Q: How does a small protein grip an exposed strand edge, where backbone groups need hydrogen-bond partners and greasy side chains lie among positive charges? That is the problem at this site on RuvC, the endonuclease that resolves Holliday junctions.

The target sequence is: MIFLGLDPGLGTTGWGAITVEGNRLSHIANGQIRTDPSMALARRLALLHDALAAVIASHQPEMAAVEEVLGNSNAQSTLKLGQARGIALFSLAEAGLSVGEYHPNVVKKAVVGTGSADKKQVQAMVSRLLPGVKLAGPDAADALAVAITHAHHHASARGYARRVRAS

The starting minibinder is: MKVKFYRRNGEYFIDYINKNNVKFTFFDSGIKNLEELREVFYEFYAPGETYEEEFVEELSEEDQ

The two are predicted to dock like this:
């Protein structure tokens, strides 16, 4: 089963795709998308959508997830992050994907074991969980962490559903 | 427009800027050679487009 995670940002958007078979995680691809900061916001958002649509088409994910915006952050920076995140959600929904959303602390806890982990700890654990992975950058690592988190939550839900369905 | 297909330390990646000045950098673990990387690029990322291509292949000391 193919999981796509997104780490949206107006300057750089990270993405990461993994495959899950039982308890085994395997890296498919990861990357970063940068739009030209000299362009009008509406144009940058349209181009970000076009880029995400290409990623979705090339990897055909079955499951997708995005990291949540922190509720108490600075209002102006939260607004800009929300604009990029809105395009990420739209791109996934337009492709017919249901979207998991995870608080940053949930992602850190799922990958590292503590909700207070820093970015370097998250990157190190992503590399351990996906042996041999080469990361396009820190935003790609964060996106893979989101995908791994979603895979863990989906595996727990599937295990329960299988037991309930068995006669 | 120019695209670079890389093989470094046994890893395959693309770094390019498209016609709308969007920069992409990505790694794919399923790729076995540079020609396959090129095929993925034109099938999914640049359908119907033409790029000036550069192939960059470096042997690491571990590949010796």
């Amino acid at each position: 089963m193919i999981f796509l995670g997104l780490d949206p940002g107006l300057g750089t958007t990270g993405w990461g795709a993994i495959t899950v078979e039982g308890n085994r995680l395997s890296h498919i691809a990861n990357g970063q998308i940068r739009t030209d900061p000299s362009m009008a916001l509406a144009r940058r958002l349209a181009l970000l959508h076009d880029a995400l649509a290409a990623v979705i088409a090339s990897h055909q994910p079955e499951m997708a997830a995005v990291e949540e915006v922190l509720g108490n952050s600075n209002a102006q920076s939260t607004l800009k992050l929300g604009q990029a995140r809105g395009i990420a959600l739209f791109s996934l929904a337009e492709a017919g994907l249901s979207v998991g959303e995870y608080h940053p602390n949930v992602v850190k806890k799922a990958v590292v074991g503590t909700g207070s982990a820093d970015k370097k700890q998250v990157q190190a654990m992503v590399s351990r969980l996906l042996p041999g992975v080469k990361l396009a950058g820190p935003d790609a690592a964060d996106a893979l962490a989101v995908a791994i988190t979603h895979a863990h939550h989906h595996a727990s839900a599937r295990g329960y559903a299988r037991r309930v369905r068995a006669s | 427009m120019k695209v670079k297909f890389y093989r470094r330390n046994g890893e395959y990646f693309i770094d390019y800027i498209n016609k709308n000045n969007v920069k992409f950098t990505f790694f794919d673990s399923g790729i076995k050679n540079l020609e396959e990387l090129r095929e993925v690029f034109y099938e999914f990322y640049a359908p119907g487009e033409t790029y000036e291509e550069e192939f960059v292949e470096e042997l690491s000391e571990e590949d010796q």

A: The binder lays its third strand along that edge, pairing backbones with target Asn30, Gln32 and Arg34, while its helix rests near target Ser58. Every structure here, and every gain, loss or tie, is computed rather than measured.

Q: Is the binder substitution Asp28Val harmful or helpful to the complex?

A: Harmful, by prediction. Binder Asp28, on the third strand, lies against target Ala29. With valine the binder has no reliable placement, leaving the cause unclear. The starting design stays.

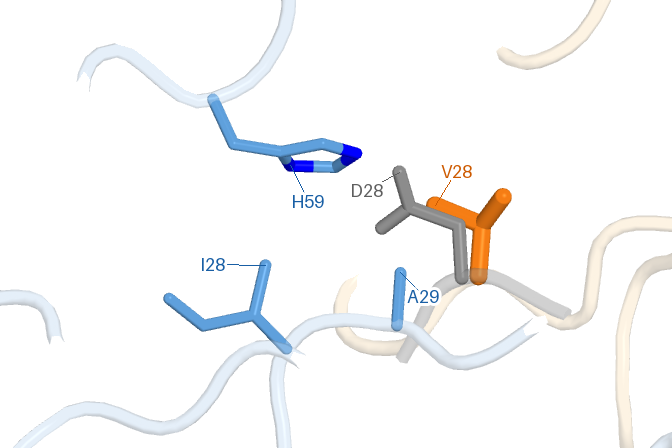
Asp28Val near target Ile28, Ala29 and His59, with the old side chain gray, the new one orange and target residues blue. Each close-up shows one of several predicted models, with close polar atoms joined by dashes; the text counts only contacts that most of the models share.

Q: How do Lys23Glu and Tyr45Asn together affect affinity?

A: Predicted affinity decreases, and neither is kept. Binder Lys23 pairs backbones with target Arg34, close to its like charge, while binder Tyr45 packs from the helix against target Ala54 and Ser58. Losing the ring may outweigh any relief of repulsion, but the variant's position is uncertain.

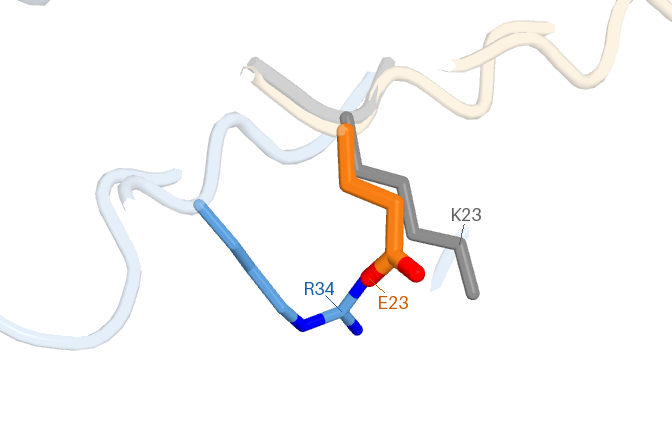
Lys23Glu beside target Arg34.

Q: Is Phe26Ile with Asp28Val an improvement or a regression?

A: A predicted improvement, making this the best design so far. Binder Ile26 packs against target Trp15, as phenylalanine does, and binder Val28 only grazes target Ile28 and Ala29. Between them, binder Phe27 trades target Leu135 and Ala136 for His27 and Val133. Since Asp28Val alone is unfavorable, the gain points to isoleucine, whose compact, branched shape suits strands and may fit better beside the tryptophan.

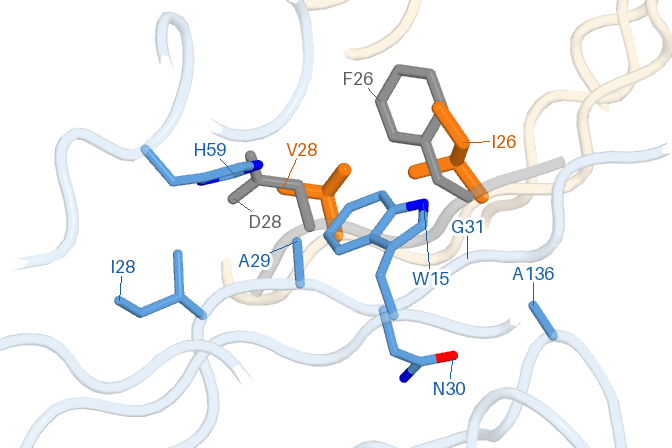
Phe26Ile and Asp28Val among target Trp15, Ile28, Ala29 and their neighbors.

Q: Do Lys23Gln and Phe24Asp help or harm that design?

A: They are predicted to harm it greatly and are dropped. Binder Phe24, next to Lys23 on the pairing strand, covers target Ile33 and Ala51. No dependable arrangement emerges afterward. Burying a carboxylate against those nonpolar residues is probably costly, though this trial cannot separate the substitutions.

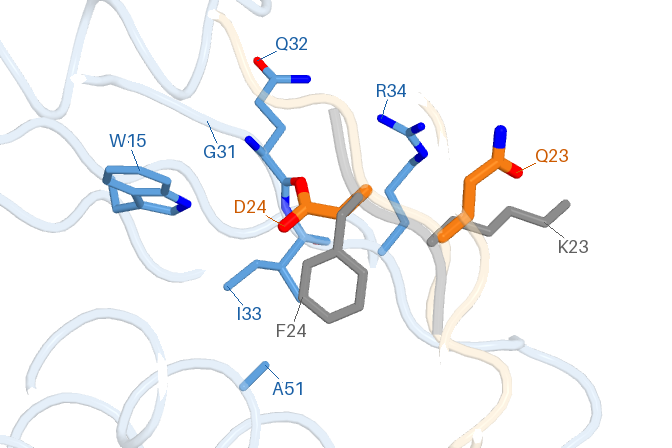
Lys23Gln and Phe24Asp laid onto the earlier design's pose, near target Ile33, Arg34 and Ala51.

Q: What does Ile26Tyr do to affinity?

A: Computed affinity falls sharply, so isoleucine stays. Its contact with target Trp15 gives way to an unresolved complex. Phenylalanine is accommodated here in the starting design, so tyrosine's extra hydroxyl may lack room or a hydrogen-bond partner.

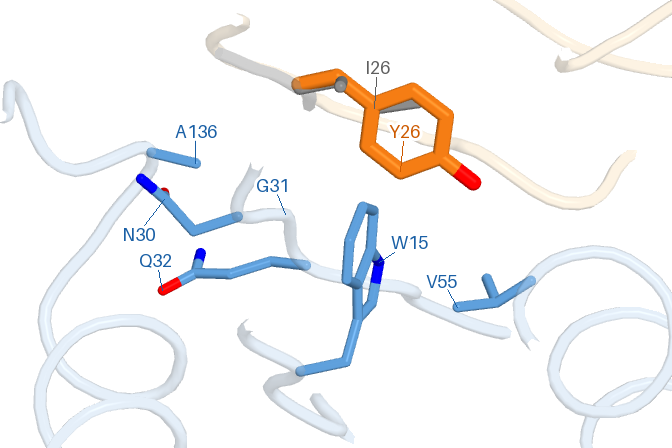
Ile26Tyr near target Trp15, Gly31 and Val55.

Q: Is Asn20Trp with Lys23Leu a step forward or back?

A: A step back in predicted binding, so neither carries over. In a binder loop, Asn20 hydrogen-bonds to target Arg43 and touches target Leu47; tryptophan keeps only the latter contact. Binder Leu23 retains the backbone bond to target Arg34 and adds packing there, which perhaps fails to repay the lost hydrogen bond.

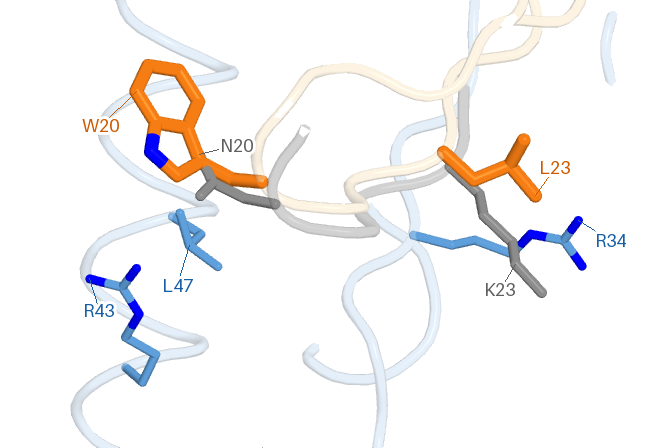
Asn20Trp and Lys23Leu with target Arg34, Arg43 and Leu47.

Q: Are Asn20Val and Tyr45Ile helpful or harmful?

A: Very harmful, the predictions say, and both are discarded. In the best design so far, binder Tyr45 touches target Trp15, Ser58 and His59 and hydrogen-bonds to that histidine, while binder Asn20 bonds to target Arg43. The variant cannot be placed with confidence. Neither new side chain can hydrogen-bond, so either loss could matter.

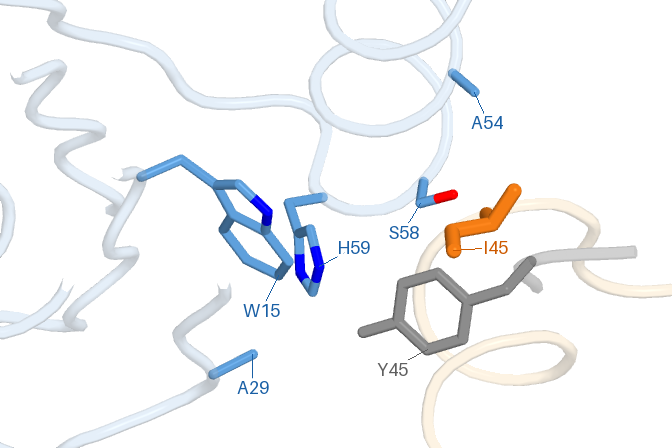
Tyr45Ile near target Trp15, Ser58 and His59.

Q: How does affinity respond to Thr25Ile with Phe27Arg?

A: It is expected to drop steeply, so the pair is left behind. Both positions pair with the target's backbone; binder Thr25 also meets target Ala136, and binder Phe27 meets target His27, Val133 and Lys134. The new contacts are uncertain. Arginine might be repelled by that lysine, but isoleucine may contribute too.

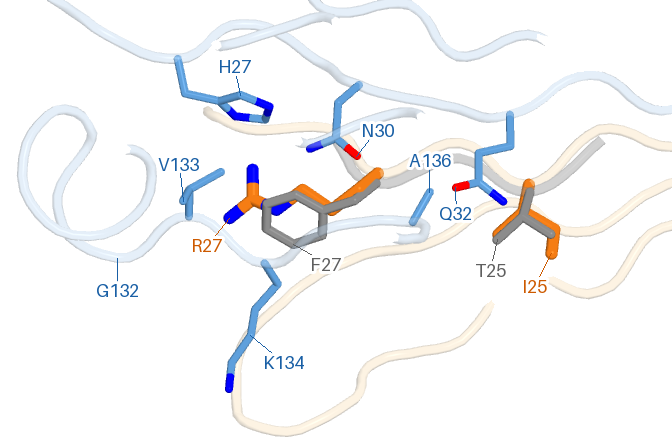
Thr25Ile and Phe27Arg near target His27, Gln32, Lys134 and Ala136.

Q: Is Phe44Lys an improvement or a regression?

A: A large predicted improvement, giving a new best design so far. On the binder's helix, Phe44 leans on target Ser58 and bonds to it through its own backbone. Lysine keeps that bond and adds one to the serine's backbone. A long, flexible donor seems to suit this polar spot better than a ring.

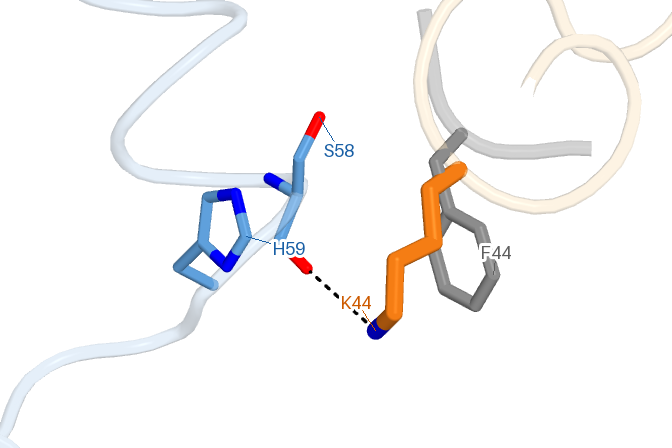
Phe44Lys beside target Ser58 and His59.

Q: Do Asn20Leu and Ser29Asn harm or help?

A: They do severe harm to predicted binding and are not retained. Binder Ser29, in the loop after the pairing strand, hydrogen-bonds to target His27 and the backbone of target Ile28. No convincing complex results. Leucine cannot reproduce binder Asn20's bond to target Arg43, and asparagine may crowd the serine's site; either could be responsible.

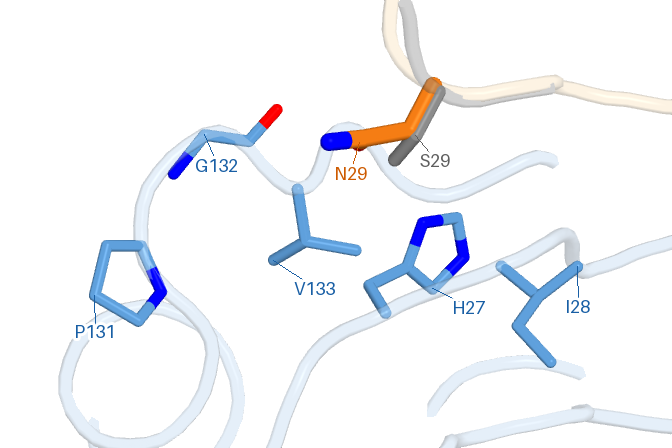
Ser29Asn near target His27, Ile28 and Val133.

Q: What is the effect of Asn18Thr with Phe24His on affinity?

A: Nothing discernible in the predictions, so the design is unchanged. Binder position 18, on the second strand, makes no lasting target contact either way. Binder His24 still meets target Ile33 but loses Ala51, suggesting that a smaller, more polar ring can suffice.

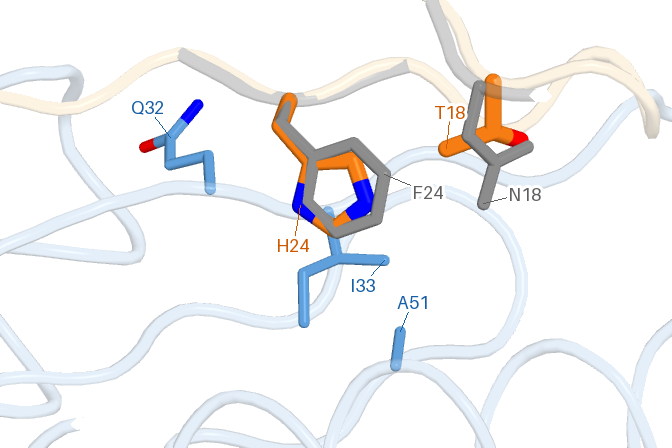
Asn18Thr and Phe24His with target Gln32, Ile33 and Ala51.

Q: Is Lys44Asn better or worse than the best design so far?

A: Worse, as modelled, and lysine remains. Binder Asn44 preserves the bond from its own backbone to target Ser58 but loses the one to the serine's backbone, plausibly because it is too short.

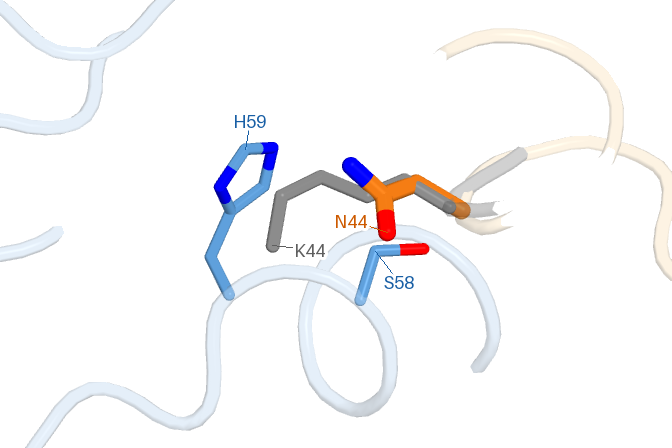
Lys44Asn beside target Ser58 and His59.

Q: Is Asn9Asp with Val28Pro harmful or helpful?

A: Helpful by prediction, and both join the best design so far. Binder Asn9, in a loop, has no steady target contact, whereas aspartate brushes target Lys134. Binder Pro28, like valine, only skims target Ile28 and Ala29, while binder Ser29 gains packing against that isoleucine. Charge attraction or a stiffer backbone could help, but these small contact changes do not settle it.

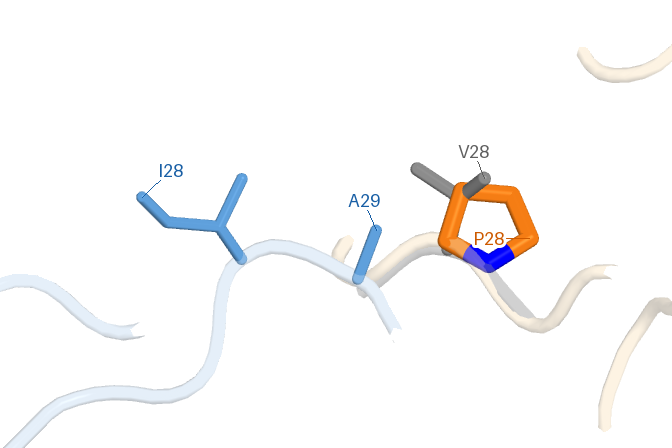
Val28Pro beside target Ile28 and Ala29.

Q: What happens to affinity with Ile26Leu and Tyr45Leu?

A: Modelled affinity decreases greatly, so neither is adopted. Binder Ile26 and Tyr45 both press against target Trp15, and the variant finds no well-defined position. Altered branching and a missing ring may disturb that shared patch, and leucine cannot supply tyrosine's bond to target His59.

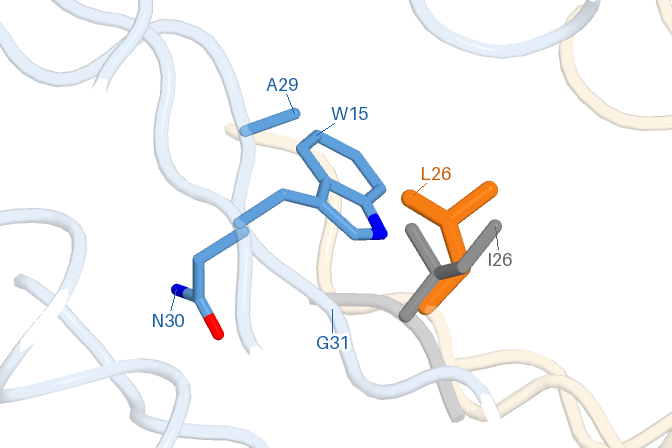
Ile26Leu near target Trp15, Ala29, Asn30 and Gly31.

Q: Is Phe27Trp an improvement or a regression?

A: A predicted regression, so phenylalanine stays. Both rings touch target His27, Val133 and Lys134, and the backbone bond to target Asn30 persists. The contacts do not explain the difference.

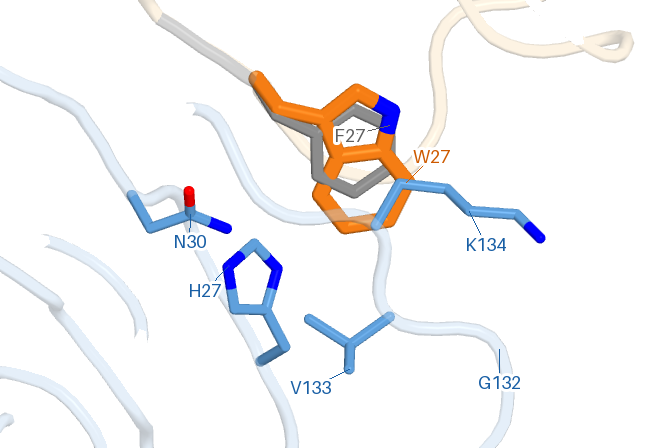
Phe27Trp among target His27, Asn30, Val133 and Lys134.

Q: Does Phe27Gln help or harm?

A: Neither; it is computed to be roughly neutral and is not carried forward. Binder Gln27 gives up packing against target His27 and Val133 but adds hydrogen bonds to target Asn30 and the backbone of target Lys134. Binder Ser29 also rearranges its contacts. Polar bonds apparently compensate for the lost ring.

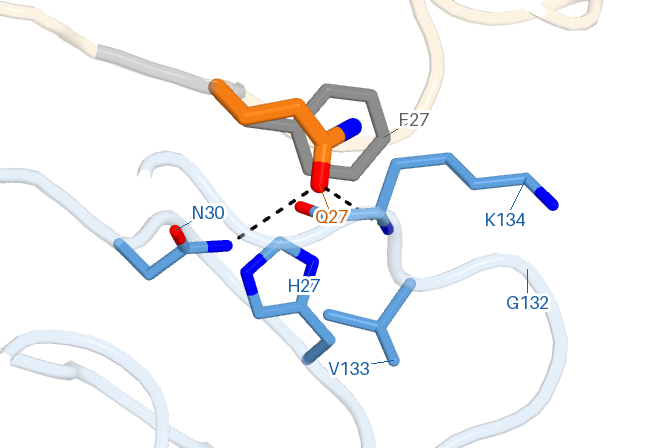
Phe27Gln among target His27, Asn30, Val133 and Lys134.

Q: How do Asn21Gly and Lys23Glu affect affinity?

A: Predicted affinity is about the same, and the best design so far stands. Glycine forfeits binder Asn21's hydrogen bond from the pairing strand to target Asp36, while binder Glu23 adds a salt bridge to its backbone pairing with target Arg34. The effects may cancel, or both may be small.

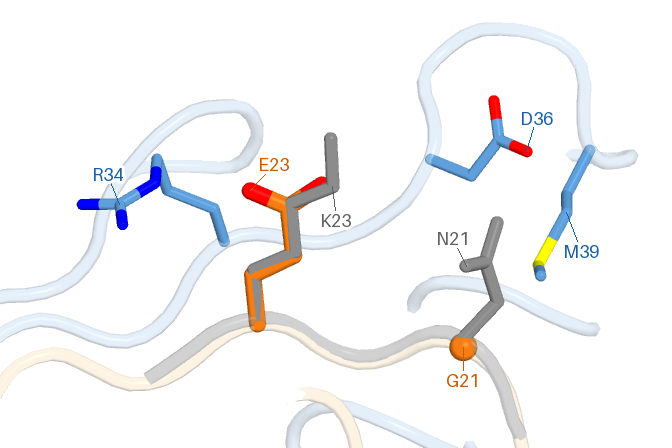
Asn21Gly and Lys23Glu with target Arg34, Asp36 and Met39.

Q: Which design ranks highest overall?

A: The one carrying Asn9Asp, Phe26Ile, Asp28Pro and Phe44Lys relative to the start. Its predicted binding is far better, and its interface is confidently modelled.

Its sequence is: MKVKFYRRDGEYFIDYINKNNVKFTIFPSGIKNLEELREVFYEKYAPGETYEEEFVEELSEEDQ

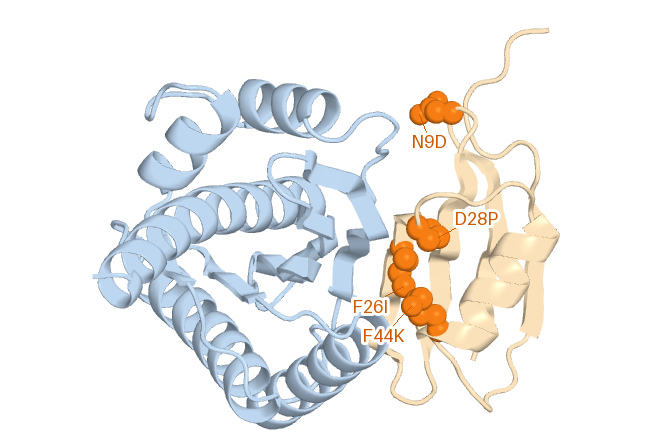
The whole final complex, with the target pale blue, the binder pale orange and side chains that differ from the start as orange spheres.

Q: What does this target want from a binder?

A: The predictions favor a strand paired with the target's edge, carrying a ring at binder position 24 against target Ile33 and isoleucine at 26 against target Trp15. Binder position 27 takes phenylalanine or glutamine. On the binder's helix, they favor lysine at 44 reaching target Ser58 and tyrosine at 45 meeting target Trp15 and His59. Binder Asp9 and Pro28 are supported as a pair, and the small polar Asn20 and Ser29 supply hydrogen bonds at either end of the strand.

They disfavor binder Tyr26, Trp27 and Asn44. Variants with binder Asp24, Leu26 or Arg27, or without Asn20, Ser29 or Tyr45, also fare poorly, though those warnings rest on paired substitutions.